Mutational variants of a minibinder against a bacterial DUF3806 domain-containing protein

Target sequence: MGLFDFLKKPKMPESMEAAMASQAQDFIDAFSGRGAPIDASQLDYSRDSIALVDKVLQDFYVQQAPLPEDLHFLASAYVFECARRQYGGRYLRSEAPNSFVLVLGEPACRIGFCAMGKVASRAANGPDDNLLFFYDGIAQALERKVDVALT

Starting binder sequence: MRRKRKAFFLPFDTLEELIEYARRFFYLPNYKEELKKLGISEEAYERNKKIYEKGRNILPKEGKYYLYLFL

The predicted pose of the binder on its target:
Amino acid sequence: MGLFDFLKKPKMPESMEAAMASQAQDFIDAFSGRGAPIDASQLDYSRDSIALVDKVLQDFYVQQAPLPEDLHFLASAYVFECARRQYGGRYLRSEAPNSFVLVLGEPACRIGFCAMGKVASRAANGPDDNLLFFYDGIAQALERKVDVALT
Amino acid sequence: MRRKRKAFFLPFDTLEELIEYARRFFYLPNYKEELKKLGISEEAYERNKKIYEKGRNILPKEGKYYLYLFL
């Protein structure tokens, strides 16, 4: 099943948006605790704040350390919500590894933002999968009004 | 709306030191002195033991390793 198959599926319930927003907040809250190695006050859902997520994932890459499943989802939720807050959209469930996709640009186009796969790839494969470059693909796709999966 | 869940990050110079600490903290019976030192409830301890068993709650950062514990 390819990522474009999400374009044929029913819309996800709006409660999935509340759940994703809650997970993104959990990401911020976790790093607000004692001894945290990043400044969580900078996690303000801005595009530029995604650089902090990118740096966290860089350390996994350098050490070739496995990305814990819970952190994978929390980091992805944060990136998802940065995009949804800026561009709107709705979530769809999909098959692993992208599990959830943010669909945006409707009705003019349908852009699938596949943050879960990209976050995993950033940690495993390194800076060629830079999250800011990935995020900036949204604006480019919207300008062109194309149906596309950003992976 | 979910309650806020902060994490406490314990730093280690090497992964081996982190794993040995986790072994003593989560799998040996003499954990209560450390629990009191960290200020973590027994309930939080049990939750984090389960999280560690699933996912190892390990964050590498700038040449160090952090065991992160949700409070």
């Amino acid at each position: 099943m390819g990522l474009f198959d999400f374009l044929k599926k029913p819309k996800m319930p709006e409660s999935m948006e509340a759940a994703m927003a809650s997970q993104a907040q959990d990401f911020i809250d976790a790093f607000s605790g004692r001894g945290a190695p990043i400044d969580a006050s900078q996690l303000d859902y801005s595009r530029d704040s995604i650089a902090l997520v990118d740096k966290v994932l860089q350390d996994f890459y350098v050490q070739q350390a496995p990305l814990p499943e819970d952190l994978h989802f929390l980091a992805s939720a944060y990136v998802f919500e940065c995009a949804r807050r800026q561009y709107g959209g709705r979530y769809l469930r999909s098959e692993a590894p992208n599990s959830f996709v943010l669909v945006l640009g409707e009705p003019a186009c349908r852009i699938g933002f596949c943050a879960m796969g990209k976050v995993a790839s950033r940690a495993a494969n390194g800076p060629d999968d830079n999250l800011l470059f990935f995020y900036d693909g949204i604006a480019q796709a919207l300008e062109r009004k194309v149906d596309v999966a950003l992976t | 709306m979910r309650r806020k869940r902060k994490a406490f990050f314990l730093p280690f110079d090497t992964l081996e030191e982190l794993i040995e600490y986790a072994r003593r903290f989560f799998y040996l019976p003499n954990y209560k002195e450390e629990l009191k030192k960290l200020g973590i409830s027994e309930e939080a301890y049990e939750r984090n033991k389960k999280i560690y068993e699933k996912g190892r709650n390990i964050l590498p950062k700038e040449g160090k390793y952090y065991l992160y514990l949700f409070l």

Every structure and every effect on binding described here is predicted by computation, not measured.

1. Evaluated Lys4Asn. This variant is predicted to bind about as strongly as its parent, the starting design. Binder Lys4 sits in the N-terminal loop and rests against target Asp29, whereas Asn4 keeps no lasting contact. Nearby, binder Lys6 also loses touch with target Ser32. Since these contacts go at no evident cost, they probably contribute little. The starting design remains the parent.

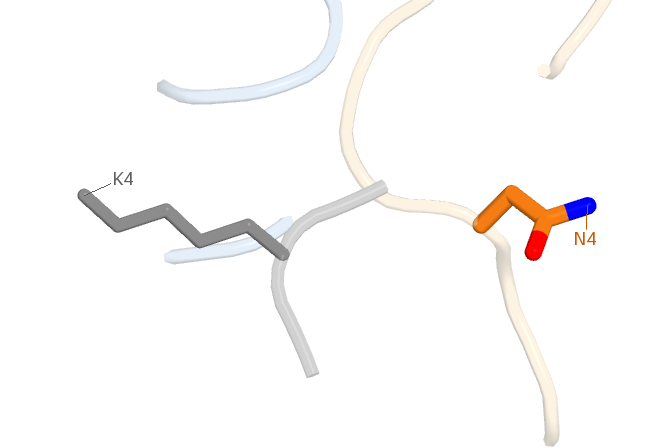
Lys4Asn, with the earlier binder laid onto the new pose, the old side chain in gray and the new one in orange; target residues, blue in close-ups, are too distant to be drawn here. Here and below, any dashes link polar atoms that lie close in one sampled model; the description keeps to bonds found in a majority of the models.

2. The Lys61Phe change helps predicted binding. In the binder's second strand, Lys61 lies against target Pro37 and forms a salt bridge with target Asp59. Phe61 gives up the bridge but packs more broadly, against target Pro37, Ile38, Lys55 and Val56. Elsewhere, the backbone of binder Gly63 gains a hydrogen bond to target Asp59, binder Ala7 loses its backbone bond to target Arg34, and binder Pro60 leaves target Gln63. The likely explanation is that an aromatic ring covering this largely nonpolar patch is worth more than a charge pair that must compete with water. This variant becomes the parent.

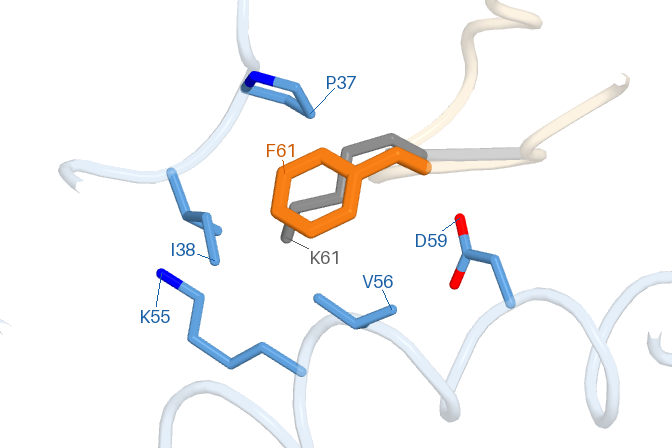
Lys61Phe beside target Pro37, Ile38, Lys55, Val56 and Asp59.

3. Introduced into the parent together, Phe8Ile and Arg56Gln produce a computed gain in binding. In the binder's first strand, Ile8 leans on target Arg34 just as Phe8 does. In a binder loop, Arg56 touches target Pro68 and forms a salt bridge with target Glu69; Gln56 lies against both and hydrogen-bonds to the Glu69 backbone. The backbone of binder Leu38 also picks up a hydrogen bond to target Arg34, while binder Leu59 loses contact with target Pro37 and binder Gly63 loses its bond to target Asp59. The shorter, neutral glutamine may fit more closely against the target backbone, but neither mutation is tested alone, so the gain belongs to the pair. Both are carried forward in the new parent.

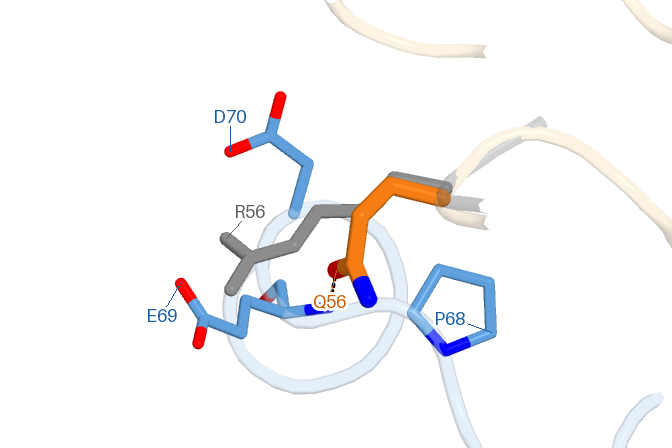
Arg56Gln beside target Pro68, Glu69 and Asp70.

4. The Arg5Asn variant shows essentially unchanged binding in the prediction. Binder Arg5, in the N-terminal loop, lies against target Asp26, shares a backbone hydrogen bond with target Ala30 and forms a salt bridge with target Asp70. Asn5 only grazes target Asp26, Asp29 and Ala30. The contacts do not explain why so much can be lost without a penalty. The parent keeps Arg5.

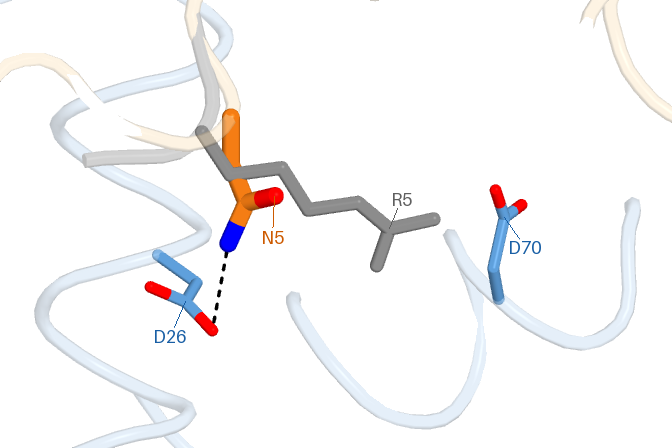
Arg5Asn with target Asp26 and Asp70.

5. With Phe9Leu and Phe61Leu, the binder is expected to be far looser than the parent. Binder Phe9, in the first strand, nestles among target Ala30, Phe31, Gly35, Ala36 and Pro37, and its backbone pairs with that of target Arg34. Binder Phe61 covers the neighboring patch around target Pro37 and Ile38. The variant cannot be placed reliably on the target, so its contacts are unknown. Leucine is hydrophobic but smaller and lacks a flat ring, which suggests that shape matters at one or both sites. Neither mutation is kept.

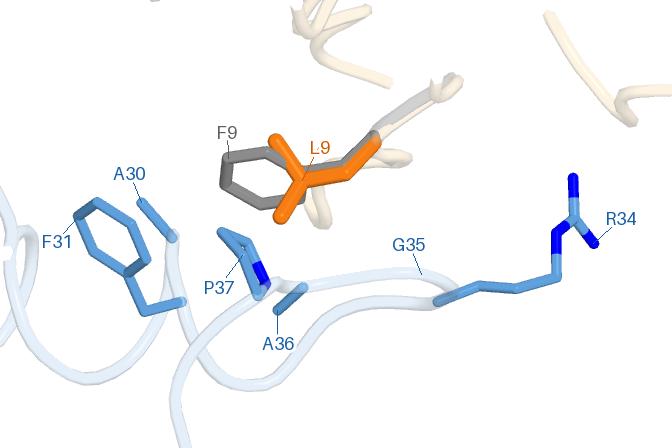
Phe9Leu laid onto the parent's pose, with target Ala30, Phe31 and Arg34 through Pro37.

6. Evaluated Phe9Asp with Leu38Gln. This variant is predicted to bind far more weakly than the parent, and no trustworthy bound arrangement emerges. Aspartate would bring a negative charge to the mostly nonpolar site that binder Phe9 fills, where shedding water is probably costly. Binder Leu38, in the second helix, bonds to target Arg34 through its backbone, which glutamine could in principle also do. Position 9 is therefore the likelier cause, although an effect of Gln38 on the binder's fold cannot be excluded. The parent stands.

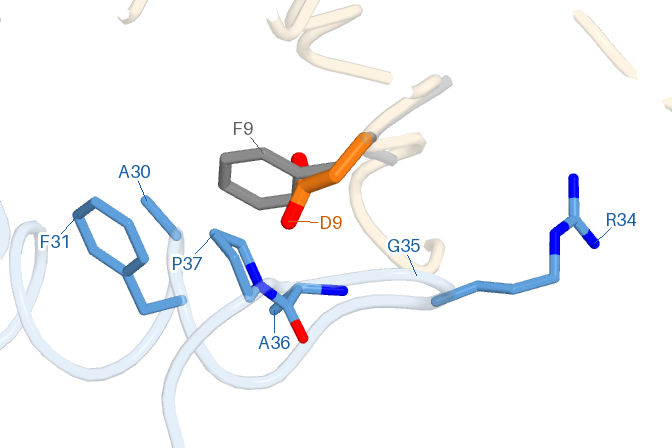
Phe9Asp superimposed on the parent's pose, near target Ala30, Phe31 and Arg34 through Pro37.

7. The combined Phe9Tyr and Leu59Pro change severely hurts modelled binding. In the parent, binder Leu59 extends from the second strand onto target Phe31 and Phe60, and binder Phe9 also meets Phe31. The variant's position on the target is uncertain. Tyrosine keeps the ring but adds a hydroxyl that may not fit, while proline removes a backbone hydrogen-bond donor and tends to distort strands. Either could account for the loss, and both are dropped.

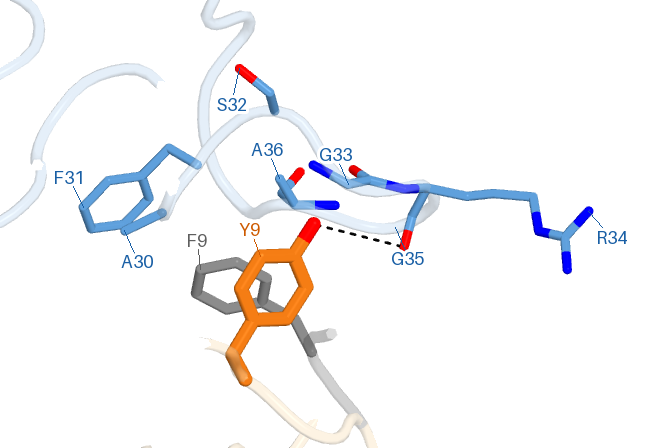
Phe9Tyr with the target stretch from Ala30 to Ala36.

8. Introduced into the parent, Ala7Gln and Phe9Ser produce a large predicted loss in binding. Binder Ala7, in the first strand, sits against target Ala30, and their backbones are hydrogen-bonded. The variant gives no dependable complex to compare. Serine would probably leave most of the Phe9 site empty, and glutamine may crowd the close backbone approach at position 7, but these effects cannot be separated. The parent is retained.

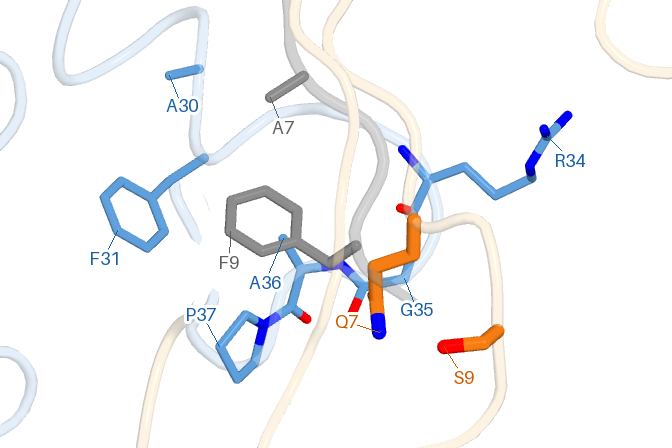
Phe9Ser and Ala7Gln laid onto the parent's pose, with target Ala30, Phe31 and Arg34 through Pro37.

9. With Ile8Met, the binder is expected to be on par with the parent. Binder Met8 rests on target Arg34, as Ile8 does and as Phe8 does in the starting design. Nonpolar side chains of quite different shapes all make this contact, so the position seems not to demand an exact fit. Ile8 stays.

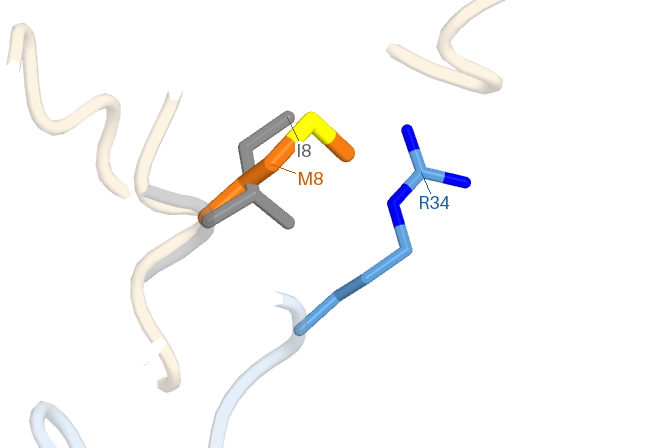
Ile8Met next to target Arg34.

10. Evaluated Leu38Ile with Gln56Glu. This variant is computed to bind about as strongly as the parent. Binder Ile38 preserves the backbone hydrogen bond to target Arg34. Binder Glu56 still lies against target Pro68 and Glu69, and its hydrogen bonding to the target backbone extends from Glu69 to include Asp70. Binder Leu59 also regains target Pro37. Any benefit may be offset by placing a negative charge beside acidic target residues. Neither mutation is carried forward.

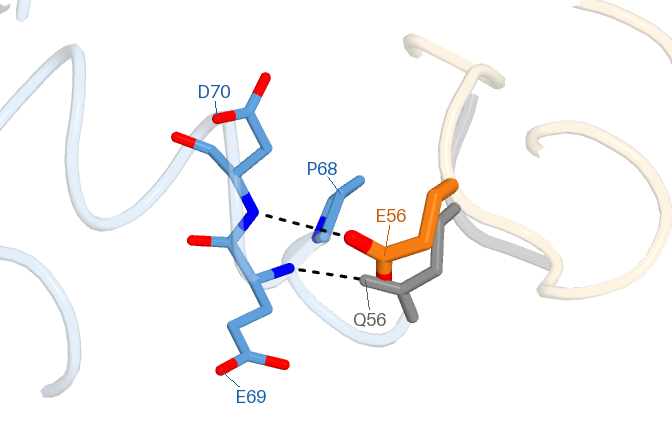
Gln56Glu beside target Pro68, Glu69 and Asp70.

11. The Glu62Asp change is neutral for predicted binding. Binder Glu62, in the loop after the second strand, forms a salt bridge with target Lys55 and uses its backbone to hydrogen-bond to target Asp59. The shorter Asp62 keeps the backbone bond but loses the bridge, while the backbone of binder Gly63 gains a bond to Asp59. Either the bridge is worth little or the new bond compensates. The parent keeps Glu62.

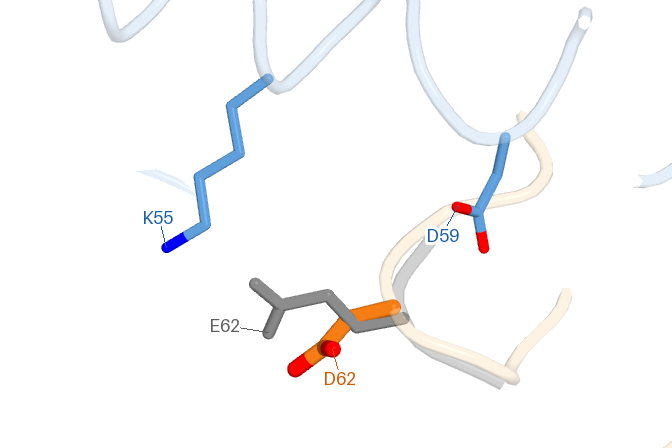
Glu62Asp with target Lys55 and Asp59.

12. Introduced into the parent, Lys6His produces no net change in modelled binding. Binder Lys6, in the N-terminal loop, only brushes target Asp29, Ala30 and Ser32. His6 settles against Asp29, and binder Leu59 again reaches target Pro37. As with Lys4Asn, packing against target Asp29 appears to matter little. The mutation is not kept.

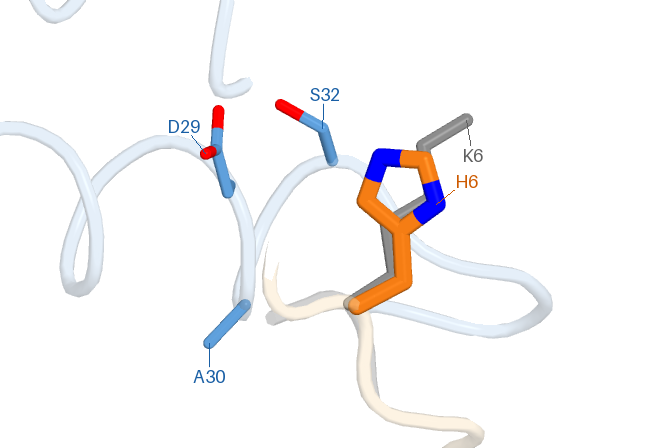
Lys6His near target Asp29, Ala30 and Ser32.

13. The variant carrying Arg2Asn and Phe9Lys shows far poorer predicted binding. In the parent's N-terminal loop, Arg2 touches target Gln25 and forms salt bridges with target Asp26 and Asp29. No reliable placement is found for the variant. Asparagine cannot form those bridges, and lysine would put a flexible, charged side chain in the nonpolar site of binder Phe9. The other large losses also involve replacing Phe9, which points to that position without isolating it. The parent is unchanged.

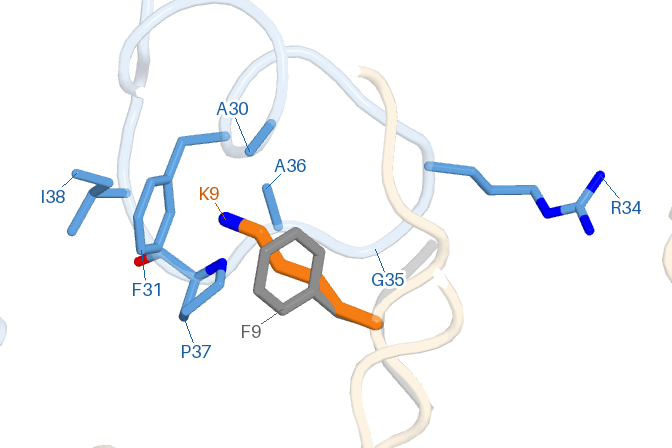
Phe9Lys overlaid on the parent's pose, with target Ala30, Phe31 and Arg34 through Ile38.

14. With Tyr45Arg and Tyr65Phe, binding is expected to roughly match the parent's. Binder position 45, in the third helix, makes no persistent target contact as either residue. In the binder's third strand, Tyr65 both touches and hydrogen-bonds to target Gln63; Phe65 retains only the packing. Binder Leu59 also picks up target Pro37. The hydroxyl at position 65 thus looks dispensable, at least in this pairing. The parent keeps both tyrosines.

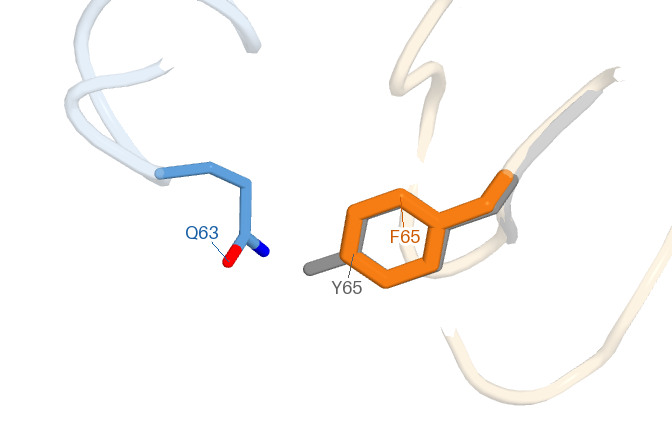
Tyr65Phe next to target Gln63.

15. Evaluated Arg2Lys with Gly63Asn. This variant is predicted to bind about as well as the parent. Binder Lys2 holds the salt bridge to target Asp26 but lacks arginine's contacts with target Gln25 and Asp29. Binder Gly63, a loop residue, only skims target Asp59, and Asn63 has no stable contact. The full reach of Arg2 seems unnecessary, though this variant does not test removing its charge. Neither mutation is adopted.

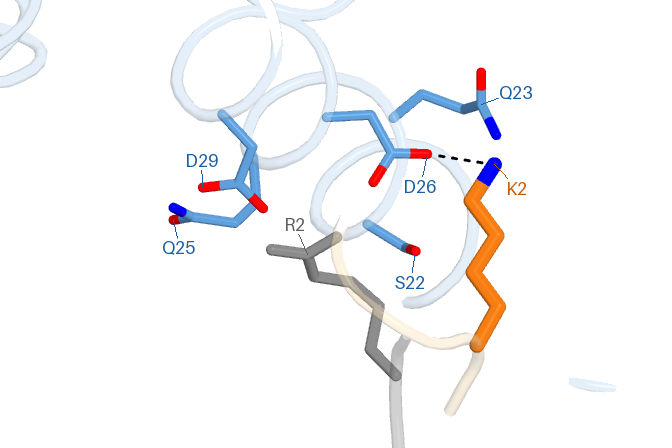
Arg2Lys with target Ser22, Gln23, Gln25, Asp26 and Asp29.

16. The Met1Gln change is neutral for computed binding. The binder's first residue does not steadily engage the target as methionine or as glutamine, so there is presumably little to gain or lose. The parent keeps Met1.

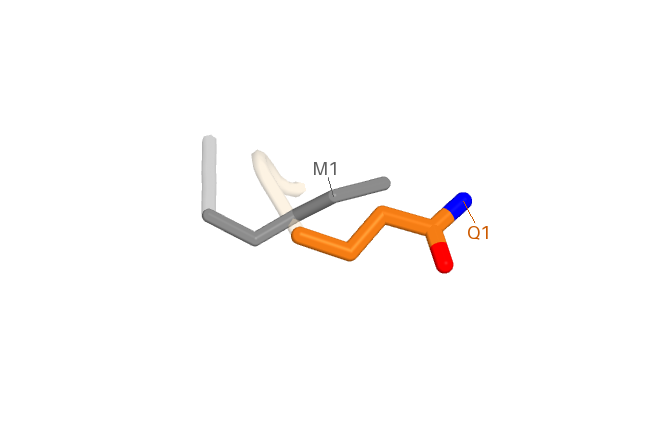
Met1Gln, with no target residue near enough to be drawn.

The best design overall is variant 3, which carries Phe8Ile, Arg56Gln and Lys61Phe. It is predicted to bind far better than the starting design, and its interface is modelled with confidence.

Final binder sequence: MRRKRKAIFLPFDTLEELIEYARRFFYLPNYKEELKKLGISEEAYERNKKIYEKGQNILPFEGKYYLYLFL

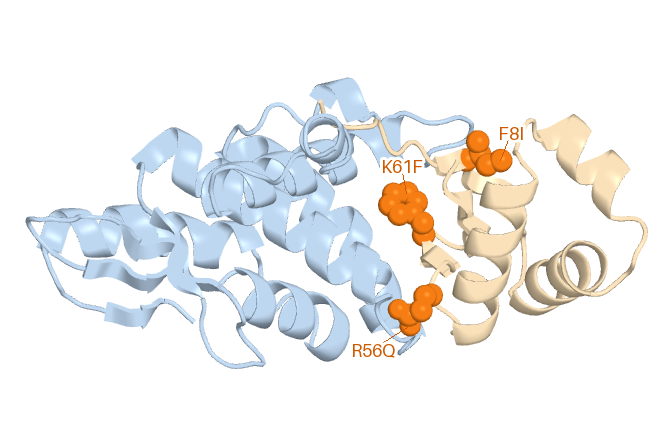
The whole final complex, with the target in pale blue, the binder in pale orange and the side chains changed by Phe8Ile, Arg56Gln and Lys61Phe as orange spheres.

The predictions favor a binder that places aromatic rings around target Pro37. The clearest case is binder position 61, where phenylalanine on its own improves on lysine and covers target Pro37, Ile38, Lys55 and Val56. Binder Phe9 appears to be the other anchor, set against target Ala30, Phe31 and Gly35 through Pro37. Around these rings, the favored design has Leu59 on target Phe31 and Phe60, and backbone hydrogen bonds from binder positions 7 and 9 to target Ala30 and Arg34. Isoleucine at binder position 8 and glutamine at 56 are favored as a pair, with methionine at 8 and glutamate at 56 also tolerated.

The predictions argue against replacing Phe9: variants with leucine, aspartate, tyrosine, serine or lysine there all fare far worse, although each carries a second mutation. Those partners, including Leu59Pro, Phe61Leu and Ala7Gln, also remain suspect. The binder's N-terminal loop, the Glu62 salt bridge and the Tyr65 hydroxyl are mostly forgiving. Despite the many acidic residues at this site, predicted binding seems to depend more on well-fitted nonpolar packing than on any individual charge pair.